Target, 7,8-dihydroneopterin aldolase from Piscirickettsiaceae: MDWIHIEGIRAQCVIGVHDWEKQSPQPIEIDLNLGCDLSAAGQSDDLTQTLDYKAITDDVLAWAQASRFELIETLAETLCQQLLDRYPLAQSVKMKLMKPHAVPYVGNVGLSIERHRGE

Starting nanobody, numbered sequentially like the target: QVQLVESGGGLVQAGGSLRLSCAASGSLSDFSAKGWYRQAPGKQRELVAVIGVLDFAYYADSVEGRSTISSDNAKNTVYLQLSSLKPEDTAVYYCNAKELDDDTGLLIDDYWGQGTQVTVSS

Folding the sequences together gives this model.
């Protein structure tokens, strides 16, 4: 299983349980690892044989900015499922999603999840 | 099924401005996100600007400070104002709208226009 890394995605997102969180976006940070077989692309130099990491990044940004979940667990689950649905070459998605302003005096709070095609 | 039709593209000199319009055949209030992408020859499609939840606007770094996205839900139209145009802004510009399920957040539909050409000469 080969992996594409997309690290440091920064989005503005309406996310949280508190009323003030529901009234304006806050920053979130996303790291992605997308599992797929990259051997065909490496041998052919053909963009159609690999994952389009720029398109993936743009989709994640747009999806996060369209969402208004209360839980980061729900947002992360939804983003991973959307990636597997949109990008058939992706066999696995690992996502780290951080909410750096969630808790005063804490530098960063978040989660990591992993989802596989066929689950 | 919603159709999106772009207009306002054309040839413009560097330093100039354009306003792109995207007319929707249905209600724009049904979409969780609406905005603009562009694709230059030989390059991948990229996000330019999007209006998301609560009408919050997001801009790609390449156009931040030079662009304004807005919508008029009464006219079912999304606008992109581009200023200080550069030759690297030359691309086909596509309108996009995303309908997400409010409960699950899954994509119900993802709609694209046919595109409008913007060409910036220097």
């Amino acid at each position: 299983m080969d992996w594409i890394h997309i690290e440091g995605i920064r989005a503005q997102c309406v996310i949280g349980v508190h009323d003030w969180e529901k009234q304006s976006p806050q920053p979130i940070e996303i790291d992605l690892n997308l599992g797929c077989d990259l051997s065909a692309a490496g041998q052919s130099d053909d963009l159609t044989q690999t994952l389009d990491y720029k398109a993936i990044t743009d989709d994640v940004l747009a999806w996060a900015q369209a969402s208004r979940f209360e839980l980061i667990e729900t947002l992360a689950e939804t983003l991973c499922q959307q990636l597997l649905d949109r990008y058939p070459l992706a066999q696995s998605v690992k996502m780290k999603l951080m909410k750096p302003h969630a808790v005063p005096y804490v530098g960063n709070v978040g989660l990591s999840i992993e989802r596989h095609r066929g689950e | 099924q919603v159709q999106l039709v772009e207009s306002g593209g054309g040839l413009v000199q560097a330093g100039g401005s354009l306003r792109l319009s995207c007319a929707a055949s249905g209600s724009l209030s049904d979409f969780s996100a609406k905005g603009w992408y562009r694709q230059a020859p030989g390059k991948q499609r990229e996000l330019v600007a999007v209006i998301g939840v609560l009408d919050f606007a997001y801009y790609a770094d390449s156009v931040e400070g030079r662009s304004t996205i807005s919508s008029d839900n009464a006219k079912n139209t999304v606008y992109l104002q581009l200023s200080s145009l550069k030759p690297e802004d030359t691309a086909v510009y596509y309108c996009n709208a995303k309908e997400l399920d409010d409960d699950t957040g899954l994509l119900i539909d993802d709609y694209w226009g046919q595109g409008t050409q913007v060409t910036v000469s220097s």

All structures and binding effects here are predicted by computation, and none was measured.

## Positions 53 and 100

Problem: The starting nanobody is the current lead. Its Val53 (CDR2) lies against target Ala66, Ser67 and Arg68 and shares a backbone hydrogen bond with Gln65, while its Leu100 (CDR3) touches Ala66. What do Val53→Asp and Leu100→Ile do together?

Solution: The mutant ranks lower and is dropped. Its placement on the target is uncertain, so its contacts cannot be read. Burying a charge at 53 may be costly, but neither edit is tested alone.

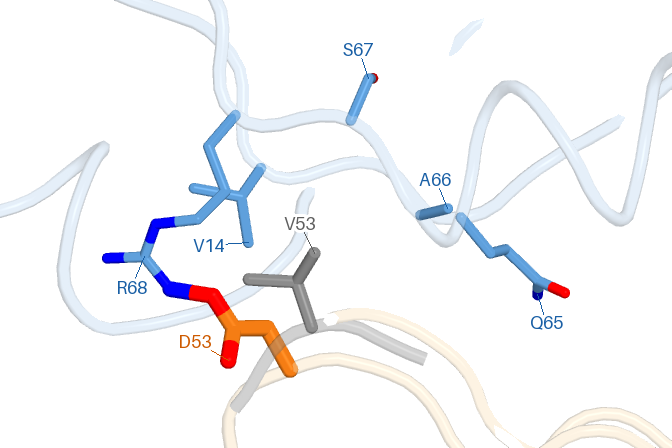
Val53→Asp beside target Gln65, Ala66, Ser67 and Arg68, with the old side chain gray, the new one orange and target residues blue. Throughout, dashed lines are the polar contacts of just the one model drawn; some don't hold up in repeat predictions, and the text doesn't count them.

## Position 33

Problem: Binder Ala33, in CDR1, rests on target Ala66 at the end of a helix. How does Ala33→Ile fare?

Solution: The calculation disfavors it, and Ala33 stays. No reliable binding geometry emerges. Two alanines can approach very closely, so a branched side chain may simply lack room.

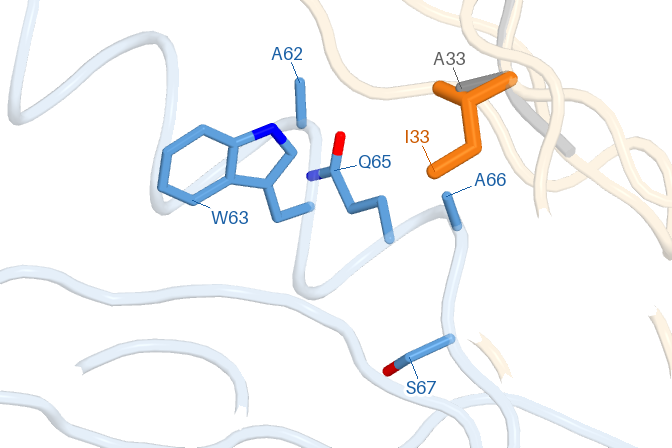
Ala33→Ile, laid onto the earlier design's pose, near target Ala62, Gln65 and Ala66.

## Positions 50 and 108

Problem: Binder Val50 (CDR2) only grazes target Gln65, and binder Ile108 (CDR3) makes no lasting contact. What follows from Val50→Met with Ile108→Asn?

Solution: This mutant ranks far higher and becomes the current lead, with both edits. Met50 reaches target Ala62, while Asn108 stays clear of the target. Binder Ser32 also gains a hydrogen bond to the backbone of target Ala66, and binder Val53 now meets target Val14. Methionine's long, flexible chain plausibly fills a gap over the helix, though this pair cannot separate the two edits.

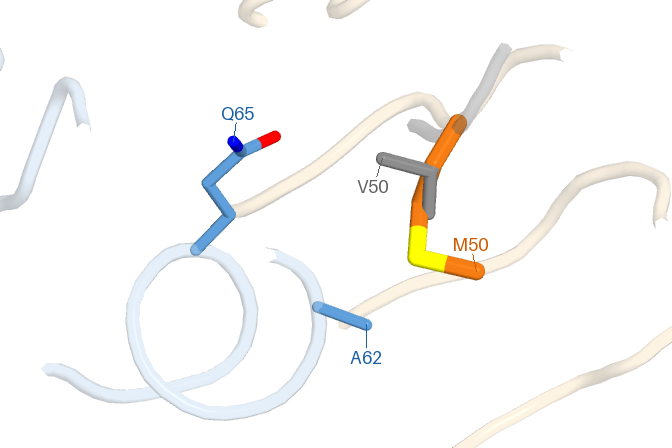
Val50→Met beside target Ala62 and Gln65.

## Position 52

Problem: Binder Gly52, in CDR2, just brushes target Gln65. What is the effect of Gly52→Thr?

Solution: The mutant is expected to be a much weaker binder and is discarded. Its position on the target is unresolved. Glycine may be what lets this loop lie close to the helix, or it may allow a backbone shape that threonine resists.

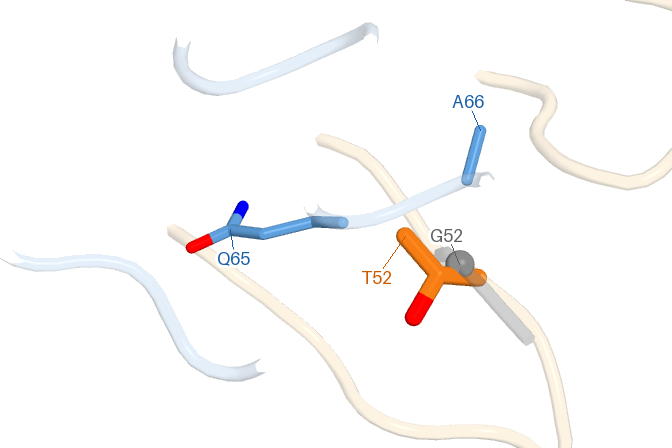
Gly52→Thr near target Gln65 and Ala66.

## Position 54

Problem: Binder Leu54, in CDR2, sits against target Val14, Gln23 and Ser24. How does Leu54→Ala compare with the current lead?

Solution: It ranks worse, so Leu54 remains. Alanine only skims those residues and Pro25, although binder Met50 picks up target Gln65. Leucine's length probably supplies nonpolar contact that a lone methyl group cannot.

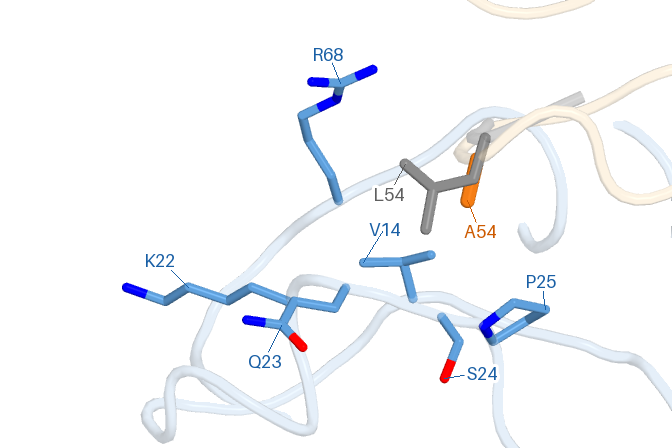
Leu54→Ala among target Val14, Gln23, Ser24 and Pro25.

## Positions 100 and 107

Problem: In the current lead's CDR3, Leu100 touches target Ser67 and Leu107 leans on target Trp63. What comes of Leu100→Met with Leu107→Ile?

Solution: The ranking is about level, and neither edit is adopted. Met100 covers target Ala66 and Ser67, while Ile107 keeps Trp63 and forms a backbone hydrogen bond to Gln82. Both sites seem to accept similar nonpolar side chains, unless opposite effects cancel.

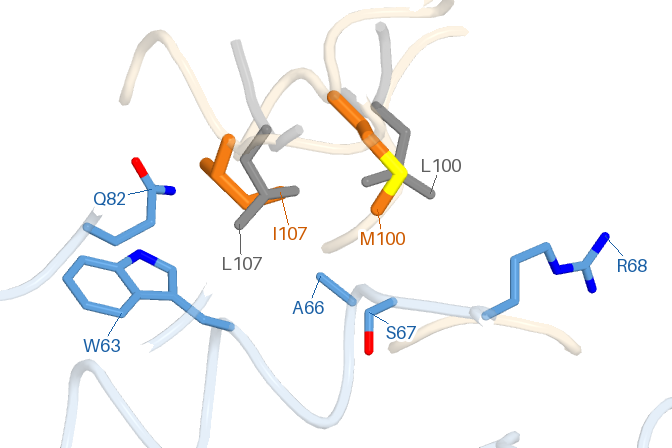
Leu100→Met and Leu107→Ile with target Trp63, Ala66, Ser67 and Gln82.

## Positions 56 and 107

Problem: Binder Phe56 (CDR2) lies on target Pro25, and binder Leu107 on target Trp63. What happens with Phe56→Glu and Leu107→Pro?

Solution: The pair is disfavored and set aside. Glu56 still meets Pro25, but Pro107 loses Trp63 and only grazes Gln82. Glutamate is a poorer partner than an aromatic ring for target proline, and proline at 107 stiffens the loop, so either edit could be responsible.

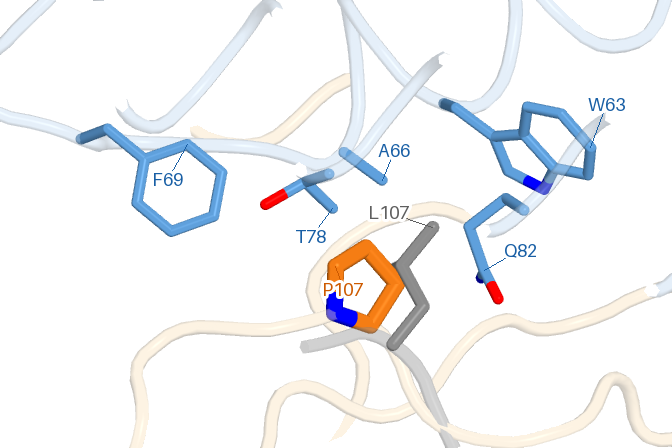
Leu107→Pro near target Trp63, Thr78 and Gln82.

## Position 105

Problem: Binder Gly105, in CDR3, makes slight contact with target Phe69. Does Gly105→Val change the prediction?

Solution: The mutant ranks about the same, and Gly105 is retained. Valine finds no consistent partner on the target, so its added nonpolar surface apparently goes unused.

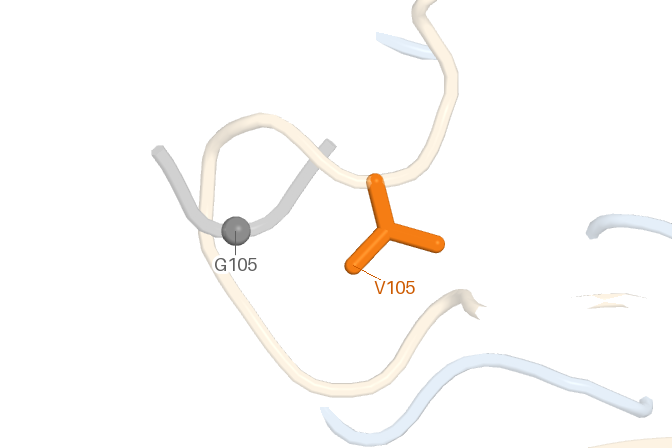
Gly105→Val, with the old binder laid onto the new pose and no target residue close enough to draw.

## Position 32

Problem: Binder Ser32, in CDR1, touches target Ala66 and hydrogen-bonds to its backbone. What does Ser32→Val do?

Solution: It ranks far lower, and serine stays. Val32 has no hydroxyl to make that bond and hardly reaches Ala66. The lost bond may contribute, as may the awkward fit of a branched, nonpolar group beside the exposed backbone of a helix end.

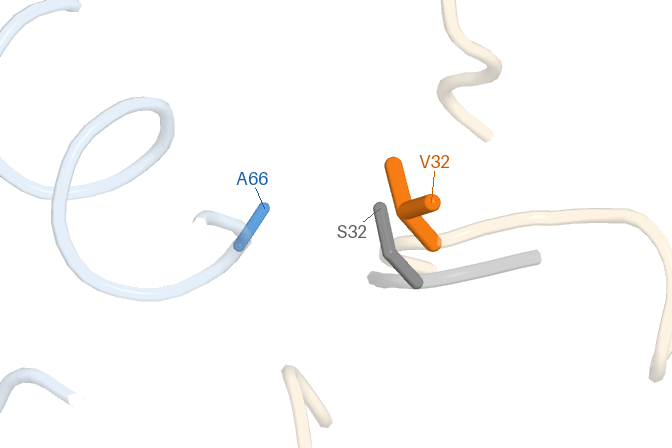
Ser32→Val beside target Ala66.

## Positions 33 and 53

Problem: Binder Ala33 contacts target Ala66. Binder Val53 contacts target Val14, Ala66, Ser67 and Arg68, with its backbone bonded to Gln65. How do Ala33→Val and Val53→Met fare together?

Solution: The calculation strongly disfavors them, and the current lead stands. Both new residues keep the old contacts, and binder Leu106 gains target Gln82, but binder Ser32 loses both its hydrogen bond and its contact with Ala66. Extra bulk from either edit may push CDR1 off the helix end.

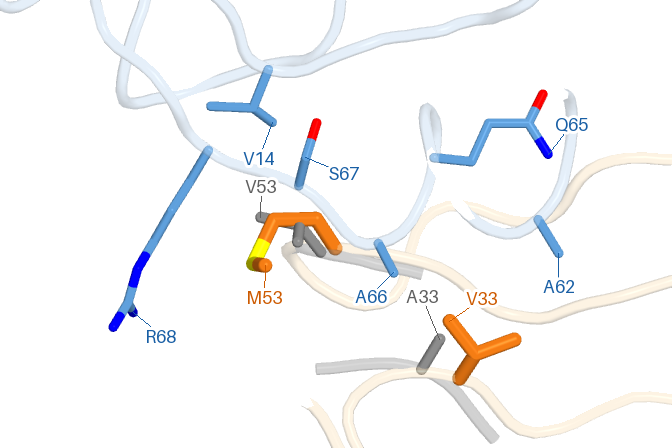
Ala33→Val and Val53→Met around target Val14, Gln65, Ala66, Ser67 and Arg68.

## Position 98

Problem: Binder Lys98, in CDR3, lies across target Ala62, Trp63 and Ala66. What results from Lys98→Leu?

Solution: The mutant is expected to be a stronger binder, and it takes over as the current lead. Leu98 touches only Ala62. Binder Leu107 gains a backbone hydrogen bond to target Gln82, while binder Ser32 loses its bond to Ala66. The likely benefit is removing a charge from a nonpolar helix face, especially as Lys98 sat near the positive target Arg86 in the starting design.

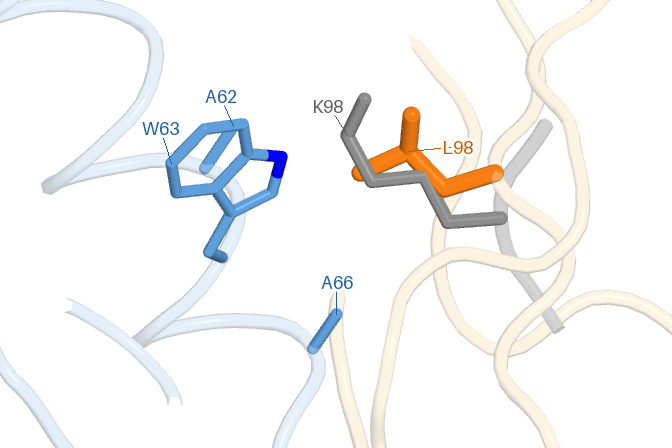
Lys98→Leu against target Ala62, Trp63 and Ala66.

## Position 57

Problem: Binder Ala57, in CDR2, has no regular contact with the target. What does Ala57→Pro bring?

Solution: The ranking hardly moves, and the edit is not kept. Pro57 also stays off the target, and framework Gln44 of the binder loses some contact with target Asp52. The loop seems to tolerate proline here without profiting from it.

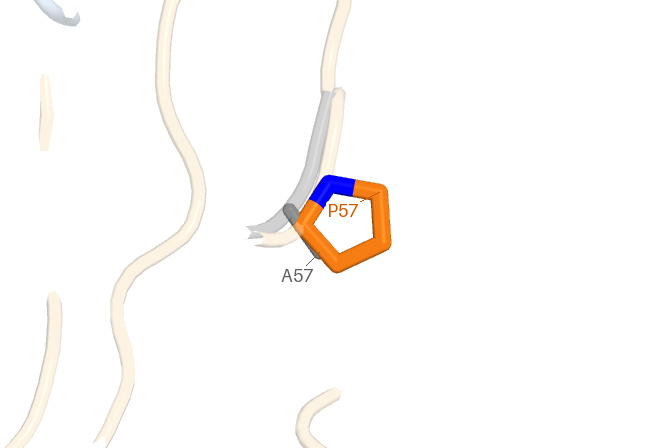
Ala57→Pro, with no target residue near enough to draw.

## Positions 52 and 53

Problem: Binder Gly52 skims target Gln65, while binder Val53 bonds to the Gln65 backbone and nestles among Val14, Ala66, Ser67 and Arg68. What is predicted for Gly52→His with Val53→His?

Solution: This mutant ranks far worse and is abandoned. His52 hydrogen-bonds to the Gln65 backbone, but His53 loses valine's bond and retains only a faint touch on Arg68. Around target Ala66, binder Ser32 regains its bond, Leu98 gains contact and Leu100 loses it. Two rings probably overcrowd this close-fitting turn, although their separate effects are unknown.

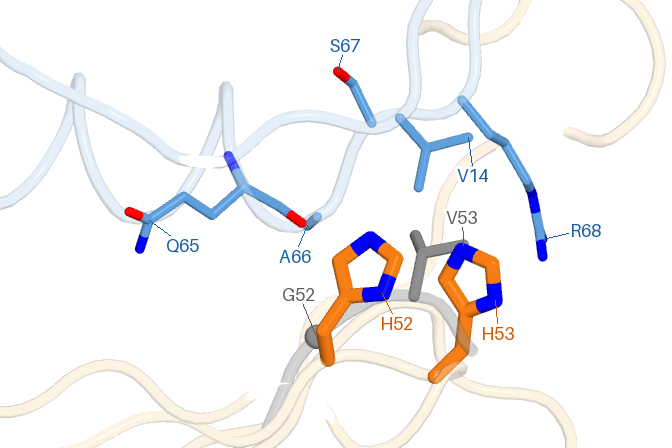
Gly52→His and Val53→His near target Val14, Gln65, Ala66, Ser67 and Arg68.

## Positions 32 and 56

Problem: Binder Ser32 rests on target Ala66, and binder Phe56 on target Pro25. How does Ser32→Arg with Phe56→Val compare?

Solution: It ranks lower, and both edits are dropped. Arg32 touches Ala66 and Arg68 of the target, bringing two positive charges together. Val56 keeps Pro25, while binder Leu54 gains target Ser24 and binder Gln44 loses some contact with Asp52. Charge repulsion, the loss of the aromatic ring, or both could explain the result.

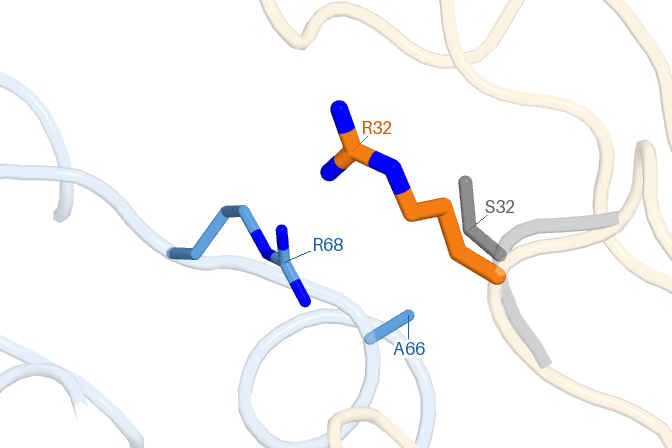
Ser32→Arg beside target Ala66 and Arg68.

## Another residue at position 32

Problem: In the current lead, binder Ser32 touches target Ala66 without a hydrogen bond. What about Ser32→Asn?

Solution: The calculation shows no clear preference, so Ser32 remains. Asn32 makes only light contact with Ala66, and binder Tyr58 gains target Gln12. A small, neutral polar residue seems acceptable here. Valine fared much worse with similarly light contact, but it was tested in a design that still had the serine bond to lose.

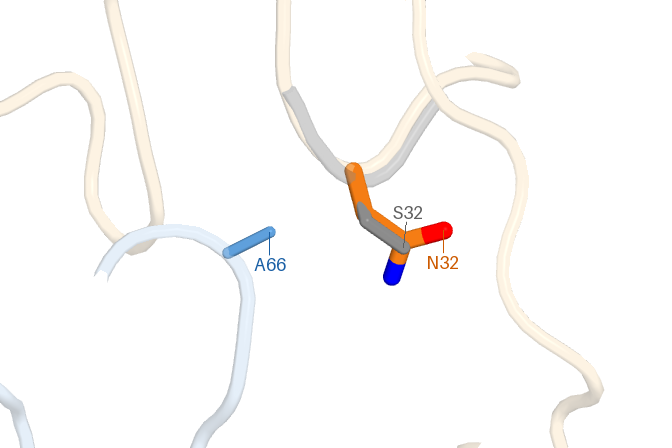
Ser32→Asn next to target Ala66.

## Position 100

Problem: Binder Leu100 now sits against target Ala66. What is the effect of Leu100→Arg?

Solution: The mutant is expected to bind more weakly and is not carried forward. Arg100 gives up Ala66 and lies near target Arg68, although binder Leu98 gains target Trp63. Trading a nonpolar contact for repulsion between like charges is the probable cost.

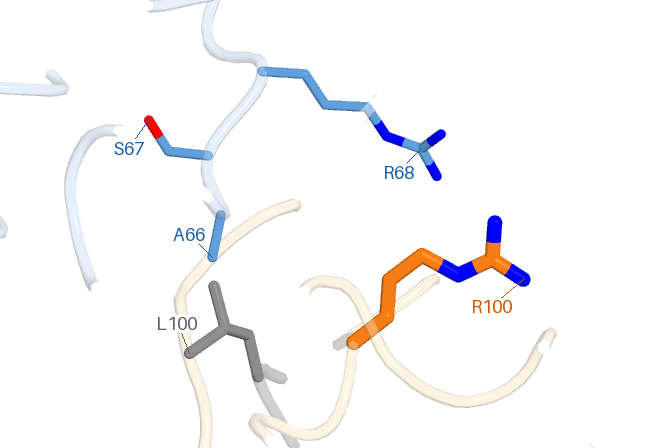
Leu100→Arg near target Ala66, Ser67 and Arg68.

## Position 58

Problem: Binder Tyr58, in CDR2, lies against target Gln65. How does Tyr58→Trp fare?

Solution: It ranks higher and becomes the current lead. Trp58 spans target Leu61 as well as Gln65, and binder Leu54 gains target Ser24. These two helix residues sit one turn apart, and the broader indole ring likely covers them better than tyrosine does.

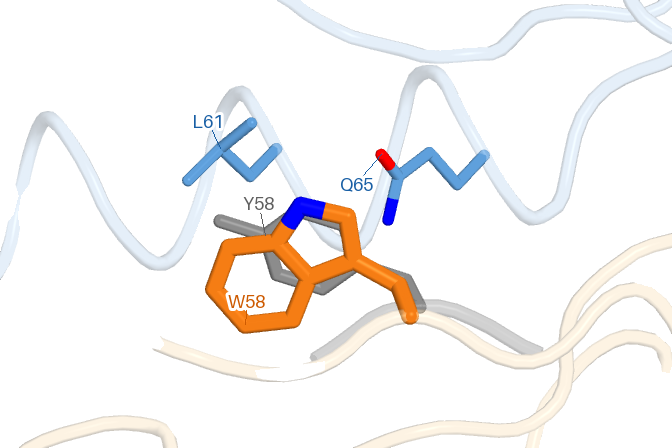
Tyr58→Trp against target Leu61 and Gln65.

## Position 108

Problem: Binder Asn108, in CDR3, has no persistent target contact. What happens with Asn108→Ile, which restores the starting residue?

Solution: The ranking is essentially unchanged, and Asn108 stays. Isoleucine does not engage the target either. This suggests that Val50→Met supplied the gain in the earlier pair, though the reversal is tested in a later design.

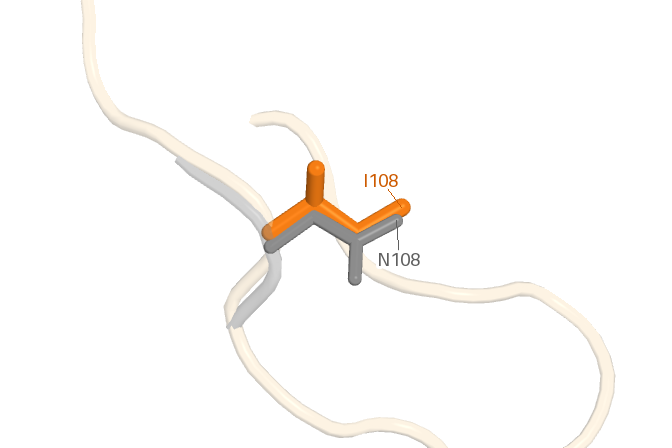
Asn108→Ile, with no target residue within drawing range.

## The resulting design

The best design overall carries Val50→Met, Tyr58→Trp, Lys98→Leu and Ile108→Asn. It ranks far higher than the start, and its interface is predicted with confidence.

Its sequence: QVQLVESGGGLVQAGGSLRLSCAASGSLSDFSAKGWYRQAPGKQRELVAMIGVLDFAWYADSVEGRSTISSDNAKNTVYLQLSSLKPEDTAVYYCNALELDDDTGLLNDDYWGQGTQVTVSS

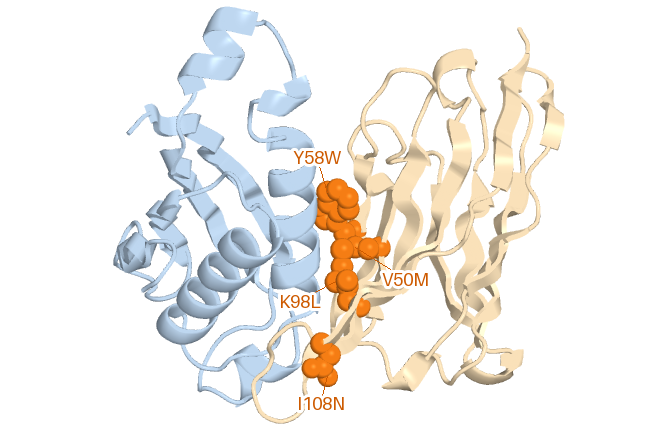
The whole final complex, with the target pale blue, the binder pale orange and the side chains that differ from the start as orange spheres.

## What this target wants

The predictions favor uncharged, largely nonpolar cover for the target helix from Leu61 to Ala66. On the binder, that means a broad aromatic at 58, methionine at 50, leucine rather than lysine at 98, and leucine-like residues at 100 and 107, the latter against target Trp63. Binder Leu54 appears to need its length to reach target Val14, Gln23 and Ser24. Phe56, over target Gln12 and Pro25, was replaced only in pairs, both disfavored.

Near the helix end, the calculation prefers compact binder residues: Ala33, Gly52, Val53 with its backbone bond to target Gln65, and serine or asparagine at 32. Polar links complete the modelled interface, though their individual worth is untested: binder Gln44 to target Asp52, the Leu47 backbone to Asp58, the Leu107 backbone to Gln82, and a salt bridge from Asp110 to Arg86.

The predictions argue against added bulk at binder positions 33 and 52, valine at 32, a shortened side chain at 54, and positive charge near target Arg68. The substitutions tried at 57, 105 and 108 make little computed difference.